The target is a glycosyl hydrolase family 2 sugar-binding domain-containing protein from Paenibacillus.

Target sequence: MKRHTIISTDGSWVNALENEPIEAWVQPREGEAYVWGASDSIGPAAVVAKTFKVHSNEIRIATLFLSVDNYGIVLINGVPVIIDEPQDTLAFYNPGRTFHIEPFLHKGENNIVIAGFNSPSNANRSVGNPAGILARIEIQYEQ

Starting minibinder: MIKFISFTAETIRKIFESDEFFLYIADGSGASKFIDASSSPEIIALYLELLRKAAEYMEKFQKAGEEDLEKLLREFAEEIMEIMEKLREELRR

Co-folded model of the target and the binder:
């Protein structure tokens, strides 16, 4: 049996367009990437999605690591479960934030939808107004 | 092609029955907050509006062809953004 599952944002996600991180963002691990929305790559909002398989209901721990510039909402299996926005105390660097998601997962096919929003909402992305979504799901199963 | 798993009334019921957590909020203060049964009527009403909108769009996503899904995702983001702005204002009161 697999002991863990890792699912991270990359260009294979629905509507995902990979982009380069800036110094002010936590850097992605190998095999993951910041993304924005391919359908409107310079627009102030992006939505990306992924289906993934959970191999057992016997979950010891499940986390979502999220870094969004500027803020976002996460839906798991159609349920809005997380609202995330920049932390006031971290003005120069977005370290990302970890959430526990065990209650929202089940054995079999699951989905995640992440909507990211760039501020100001009436302006397009640019070099001076970058936007991106990085997410990493980590699941450790019971032995 | 993404296959959306429809959530059920049972899933929603389980979230509300937990009493411990049904929307996890990380605001700009660095603190985490929750929307649960003890939240104000205004906040609960906005959360229910989010749930209703999410259910509507999950159904649309399941029925959409690949060519329409990106448009629907954009429309979903626009509608959710409006509800989120109101919810964030209520949470800051």
């Amino acid at each position: 049996m697999k002991r863990h599952t890792i699912i991270s944002t990359d260009g294979s996600w629905v509507n995902a367009l990979e982009n380069e991180p800036i110094e002010a963002w936590v850097q992605p691990r190998e095999g993951e990437a910041y993304v924005w929305g391919a359908s409107d790559s310079i627009g102030p909002a992006a939505v990306v999605a992924k289906t993934f398989k959970v191999h057992s209901n016997e979950i010891r721990i499940a986390t979502l690591f999220l870094s969004v510039d500027n803020y976002g909402i996460v839906l798991i299996n159609g349920v809005p479960v997380i609202i995330d926005e920049p932390q006031d105390t971290l003005a120069f660097y977005n370290p990302g934030r970890t959430f526990h998601i065990e209650p929202f997962l089940h054995k079999g096919e699951n989905n995640i939808v992440i909507a990211g929003f760039n501020s100001p909402s009436n302006a397009n992305r640019s070099v001076g107004n970058p936007a991106g979504i990085l997410a990493r799901i980590e699941i450790q199963y019971e032995q | 092609m993404i296959k959306f798993i429809s959530f059920t009334a049972e899933t929603i019921r389980k979230i509300f029955e937990s009493d411990e957590f049904f929307l996890y909020i990380a605001d700009g203060s660095g603190a985490s907050k929750f929307i649960d049964a003890s939240s104000s009527p205004e906040i609960i009403a906005l959360y229910l509006e989010l749930l209703r909108k999410a259910a509507e769009y999950m159904e649309k996503f399941q029925k959409a062809g690949e060519e329409d899904l990106e448009k629907l995702l954009r429309e979903f983001a626009e509608e959710i953004m409006e509800i989120m702005e109101k919810l964030r204002e209520e949470l800051r009161r």

All structures and binding outcomes here are computed, and none has been measured.

We begin with L51F in the binder's second helix, where Leu51 rests against the target's Val79 and Pro80. The mutation is predicted to impair binding, so the starting design remains the current lead. The variant cannot be placed reliably on the target; perhaps a rigid ring is too bulky for this patch.

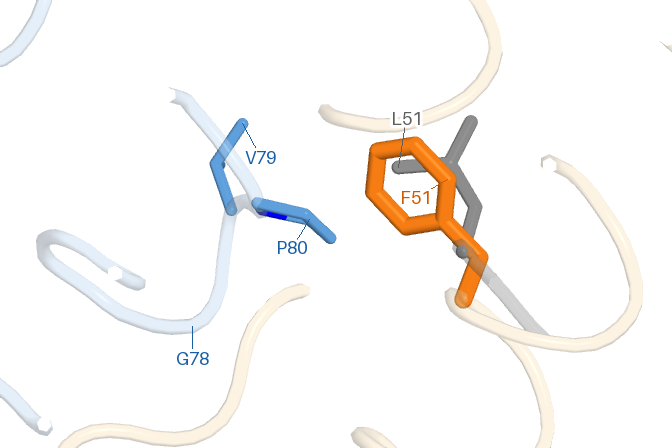
L51F near the target's Gly78, Val79 and Pro80, with the old side chain gray, the new one orange and target residues blue. Here and below, any dashes link polar atoms that lie close in one sampled model; the description keeps to bonds found in a majority of the models.

Step two, I15F, replaces a first-helix isoleucine that touches the target's Val79 and Phe104. Predicted binding is essentially unchanged, and the mutation is not kept. Phe15 finds no lasting partner, but small rearrangements elsewhere, such as binder Leu23 reaching target Pro80, may compensate.

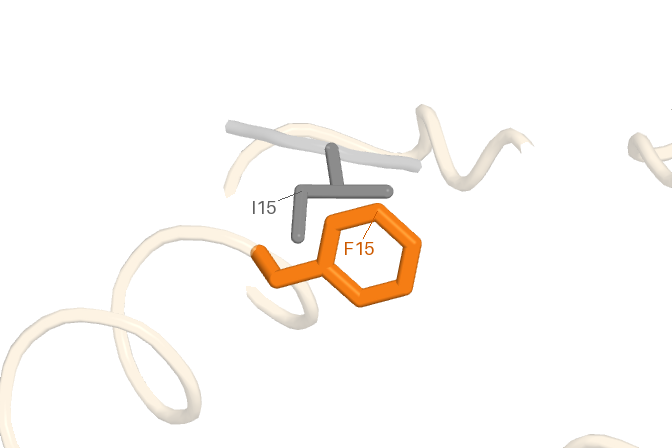
I15F, with the old binder overlaid on the new pose and no target residue near enough to draw.

In the binder's second helix, Leu50 lies against the target's Ile73 and Pro80. L50Y underperforms in silico and is dropped. No dependable binding geometry emerges, so we can only infer that a large ring with a polar tip suits these nonpolar neighbors poorly.

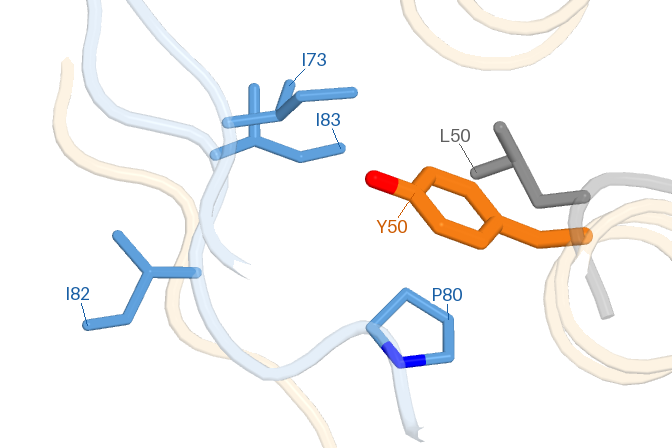
L50Y beside the target's Ile73, Pro80, Ile82 and Ile83.

A26L alters the binder's first strand, where Ala26 forms backbone hydrogen bonds with the target's Ile83 and Glu85 and touches its Arg97 and Phe99. Affinity is expected to stay about level, and alanine is retained. Leu26 still meets Arg97 and Phe99 but loses the backbone bonds, a cost possibly offset by binder Ile5 reaching target Asn77 and binder Leu87 reaching target Ile83.

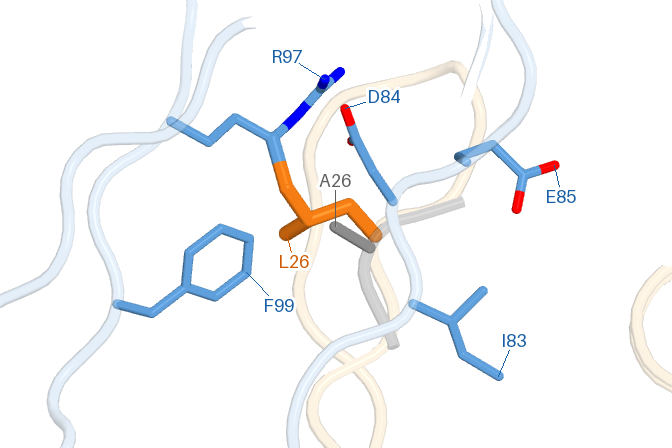
A26L among the target's Ile83, Asp84, Glu85, Arg97 and Phe99.

Next, F4Y adds a hydroxyl to Phe4, a binder loop residue contacting the target's Ala49 and Val113. This is expected to reduce affinity and is set aside. The variant's placement is uncertain, although burying a hydroxyl against two nonpolar side chains would plausibly be costly.

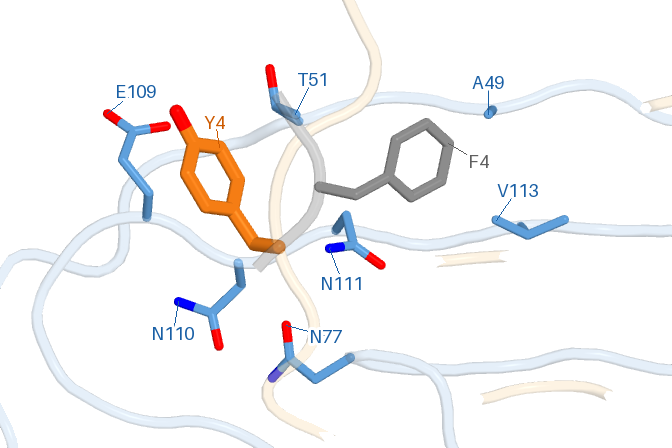
F4Y overlaid on the earlier pose, with target residues including Ala49, Asn111 and Val113.

Step six is F76I, at a third-helix phenylalanine that only grazes the target's Leu75. It underperforms the current lead in silico, so Phe76 stays. There is no trustworthy pose, and so faint an original contact does not explain the result.

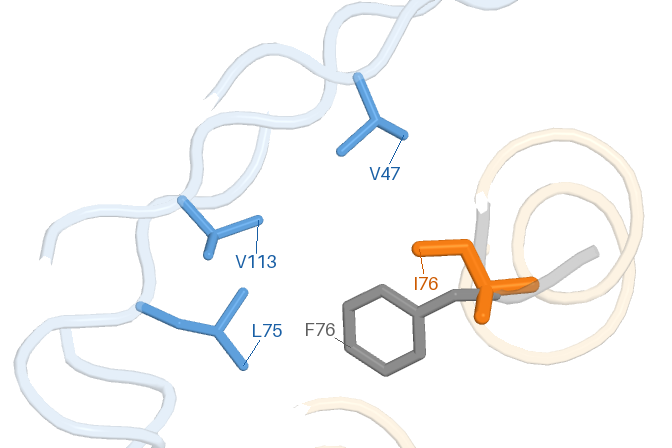
F76I overlaid on the earlier pose, near the target's Val47, Leu75 and Val113.

In the same helix, L73I changes a leucine that leans on the target's Val47. The mutation is predicted to improve binding and gives us a new lead. Ile73 keeps Val47 and adds the target's Ala45 and Ala46. Since the two side chains are isomers, the likely benefit is shape: branching nearer the backbone seems to fit this target strand more closely.

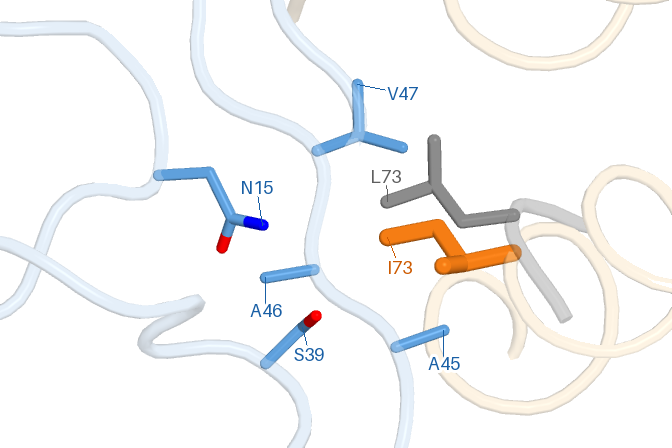
L73I, with the old binder overlaid on the new pose, near the target's Ala45, Ala46 and Val47.

With Ile73 in place, L50T revisits the binder leucine that contacts the target's Ile73 and Pro80. It is expected to reduce affinity sharply and is rejected. Thr50 reaches only Pro80. Taken with L50Y, this suggests a site that needs a medium-sized hydrophobic group, with threonine too short and polar and tyrosine too large.

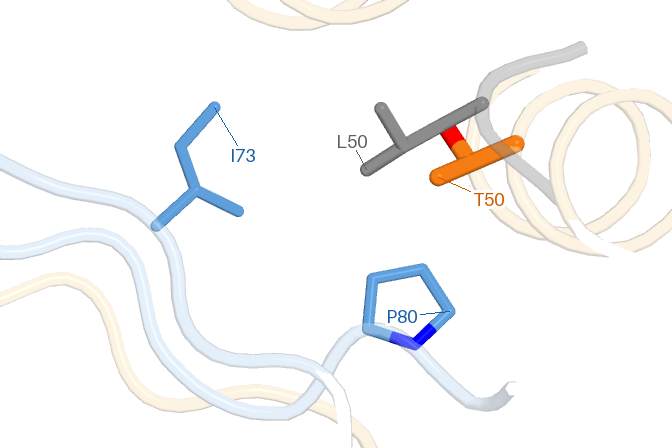
L50T next to the target's Ile73 and Pro80.

Step nine, A31K, changes a second-strand alanine with no consistent target contact. It is predicted to impair binding severely and is discarded. The complex cannot be modelled with confidence, and the contacts offer no explanation, though a long, charged side chain might disturb the binder's own fold.

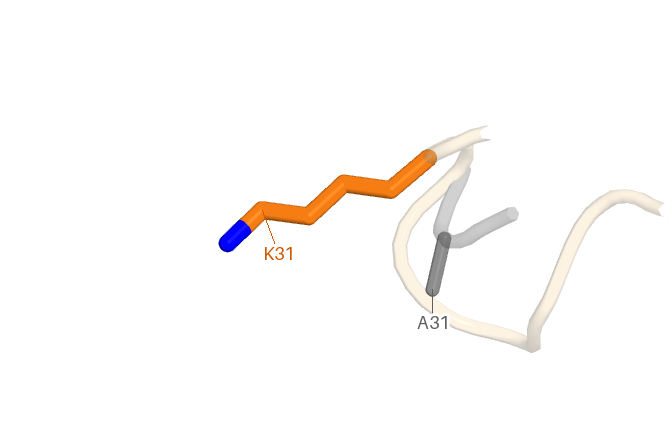
A31K overlaid on the earlier pose, with no target residue close enough to show.

In the current lead, Phe7 of the first helix touches the target's Val79. F7H outperforms that design in silico and is carried forward with L73I. His7 lies against the target's Asn77 and His106 and hydrogen-bonds to the backbone of its Glu109. A smaller ring with polar nitrogens probably suits this polar edge of the site.

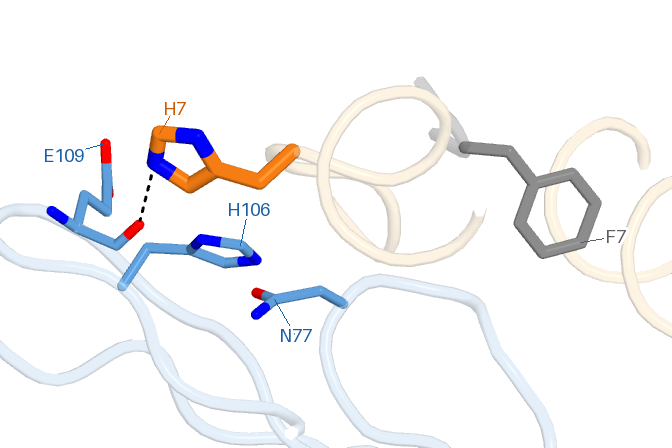
F7H, with the old binder overlaid on the new pose, beside the target's Asn77, His106 and Glu109.

I25F returns to the binder's first strand, where Ile25 contacts the target's Ile83. It is expected to enhance affinity and joins the current lead. Phe25 spans both Ile83 and Glu85 of the target, suggesting that its broad face covers more of the neighboring strand. Nearby shifts may contribute: binder Tyr24 gains contact with target His100 and binder Arg88 with target Glu85, while binder Leu23 trades target Ile82 for Pro80.

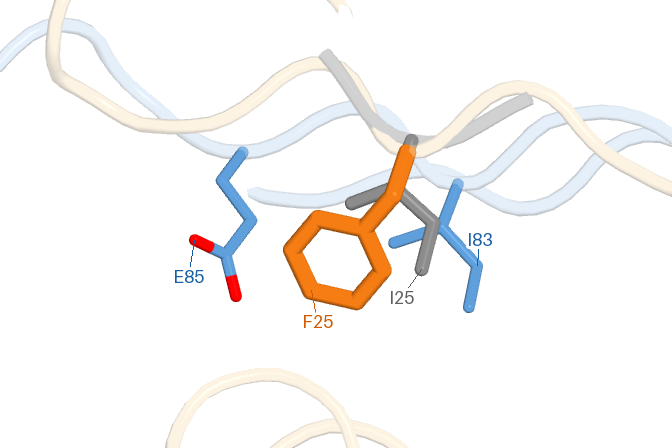
I25F alongside the target's Ile83 and Glu85.

Step twelve applies A54T to a second-helix alanine touching the target's Pro80. The variant roughly matches the current lead in silico and is not adopted. Thr54 meets the target's Leu75 instead, apparently an even exchange of nonpolar contacts.

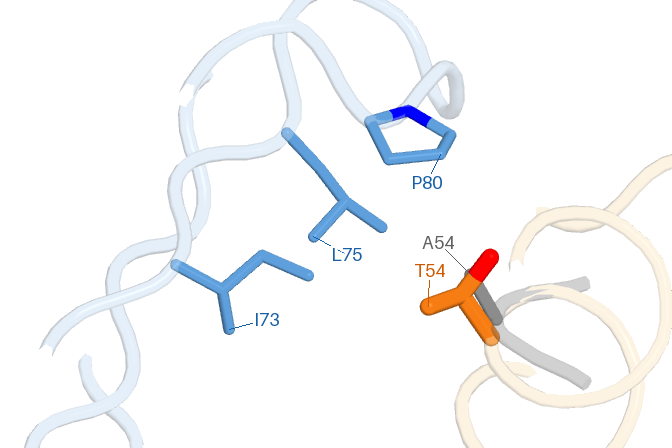
A54T with the target's Ile73, Leu75 and Pro80.

G28K gives a side chain to Gly28, a binder loop residue whose backbone hydrogen-bonds to that of the target's Asp88. The mutation is predicted to impair binding greatly, so glycine stays. The hydrogen bond survives, but binder Met58 loses target Leu75 and binder Met81 loses target Tyr71, while other contacts form. Glycine may permit a loop shape that helps seat the whole binder.

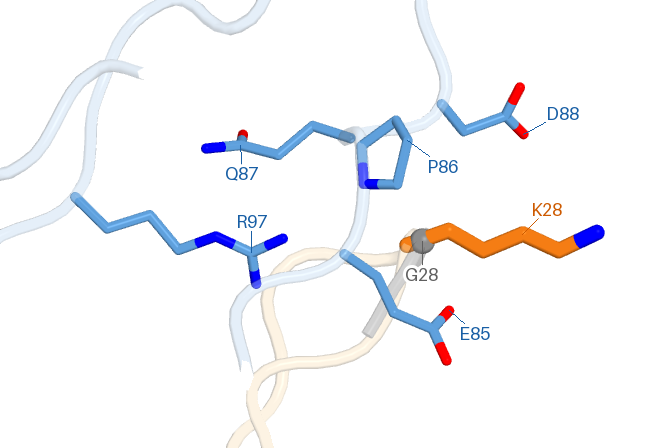
G28K near the target's Glu85, Pro86, Gln87, Asp88 and Arg97.

Phe61, in the binder's second helix, sits against the target's Val47. F61V underperforms by a wide margin in silico and is dropped. Val61 makes no persistent target contact, probably because it is too short, and the binder's Ile5, Met58 and Leu69 each lose a partner too.

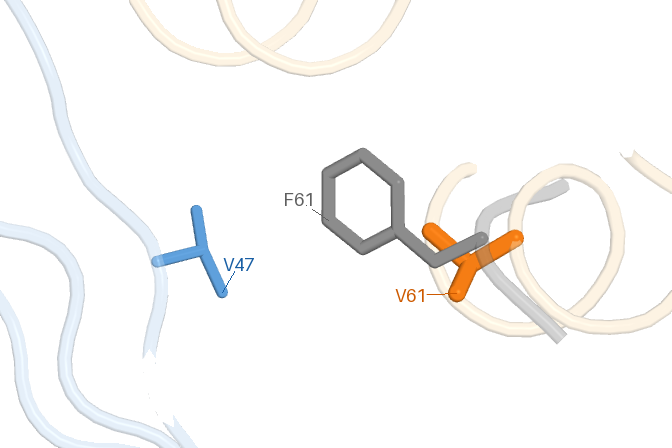
F61V and the target's Val47.

F61Y places tyrosine at that same position facing the target's Val47. It is expected to reduce affinity substantially, and Phe61 is retained. Tyr61 still touches Val47, while binder Ile5 loses target Asn111, which hardly explains so large an effect. Together, the two variants suggest that this position needs both reach and a wholly nonpolar side chain.

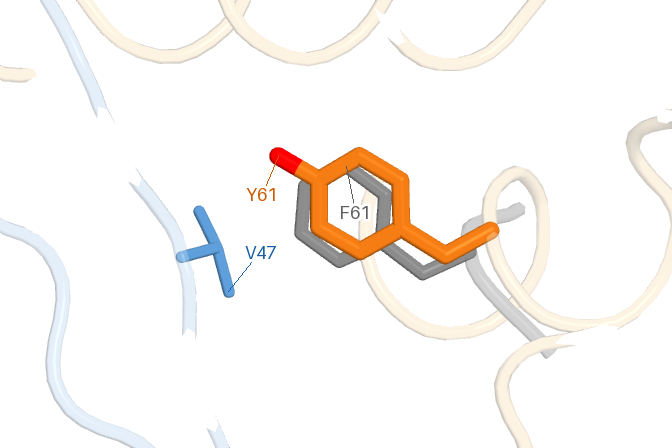
F61Y and the target's Val47.

A26R replaces the binder alanine that pairs with the backbone of the target's Ile83 and Glu85, touches its Arg97 and Phe99, and now also hydrogen-bonds to Arg97. The mutation is predicted to impair binding strongly and is not kept. Arg26 preserves the pairing and packing and bonds to the backbone of target Thr98, but the bond to Arg97 disappears, as does one from binder Tyr24 to target His100. Because leucine was tolerated earlier, positive charge beside Arg97 is a likelier cause than size alone.

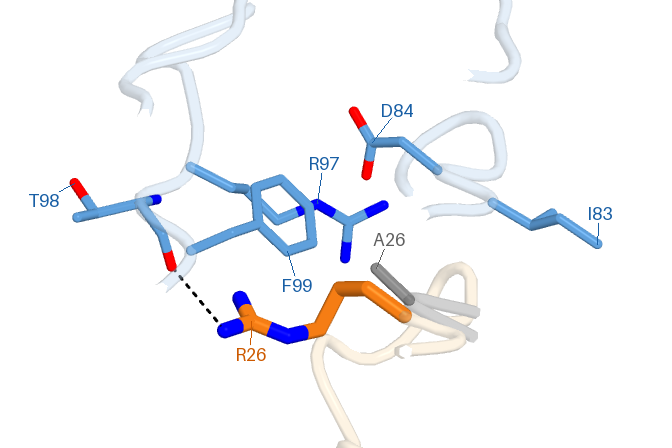
A26R among the target's Ile83, Asp84, Arg97, Thr98 and Phe99.

The best design overall is L73I+F7H+I25F, which far outperforms the starting binder in silico and has a confidently predicted interface.

Final sequence: MIKFISHTAETIRKIFESDEFFLYFADGSGASKFIDASSSPEIIALYLELLRKAAEYMEKFQKAGEEDLEKLIREFAEEIMEIMEKLREELRR

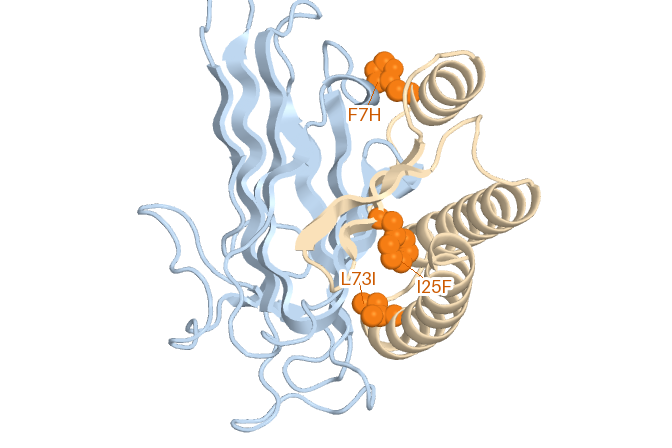
The final complex, with the target pale blue, the binder pale orange and the side chains of L73I+F7H+I25F as orange spheres.

For this target, the predictions favor a binder strand that pairs with the target's Val81, Ile83 and Glu85 through the backbones of Tyr24 and Ala26. They prefer phenylalanine at binder position 25, an uncharged residue at 26 and glycine at 28.

Beside that strand, they favor closely fitted hydrophobic side chains: binder Leu50 and Leu51 around target Pro80, binder Phe61 and Phe76 against target Val47, and binder Ile73 along target Ala45 to Val47. At the polar rim, histidine is preferred at binder position 7, next to target His106. The final model also sets binder Met81 and Met84 against target Tyr71 and Phe117, with salt bridges from binder Arg74 and Arg88 to target Asp40 and Glu85, although no step varies these positions.

The predictions argue against tyrosine at binder positions 4, 50 and 61, smaller side chains at 50, 61 and 76, a ring at 51, and positive charge at 26, 28 and 31.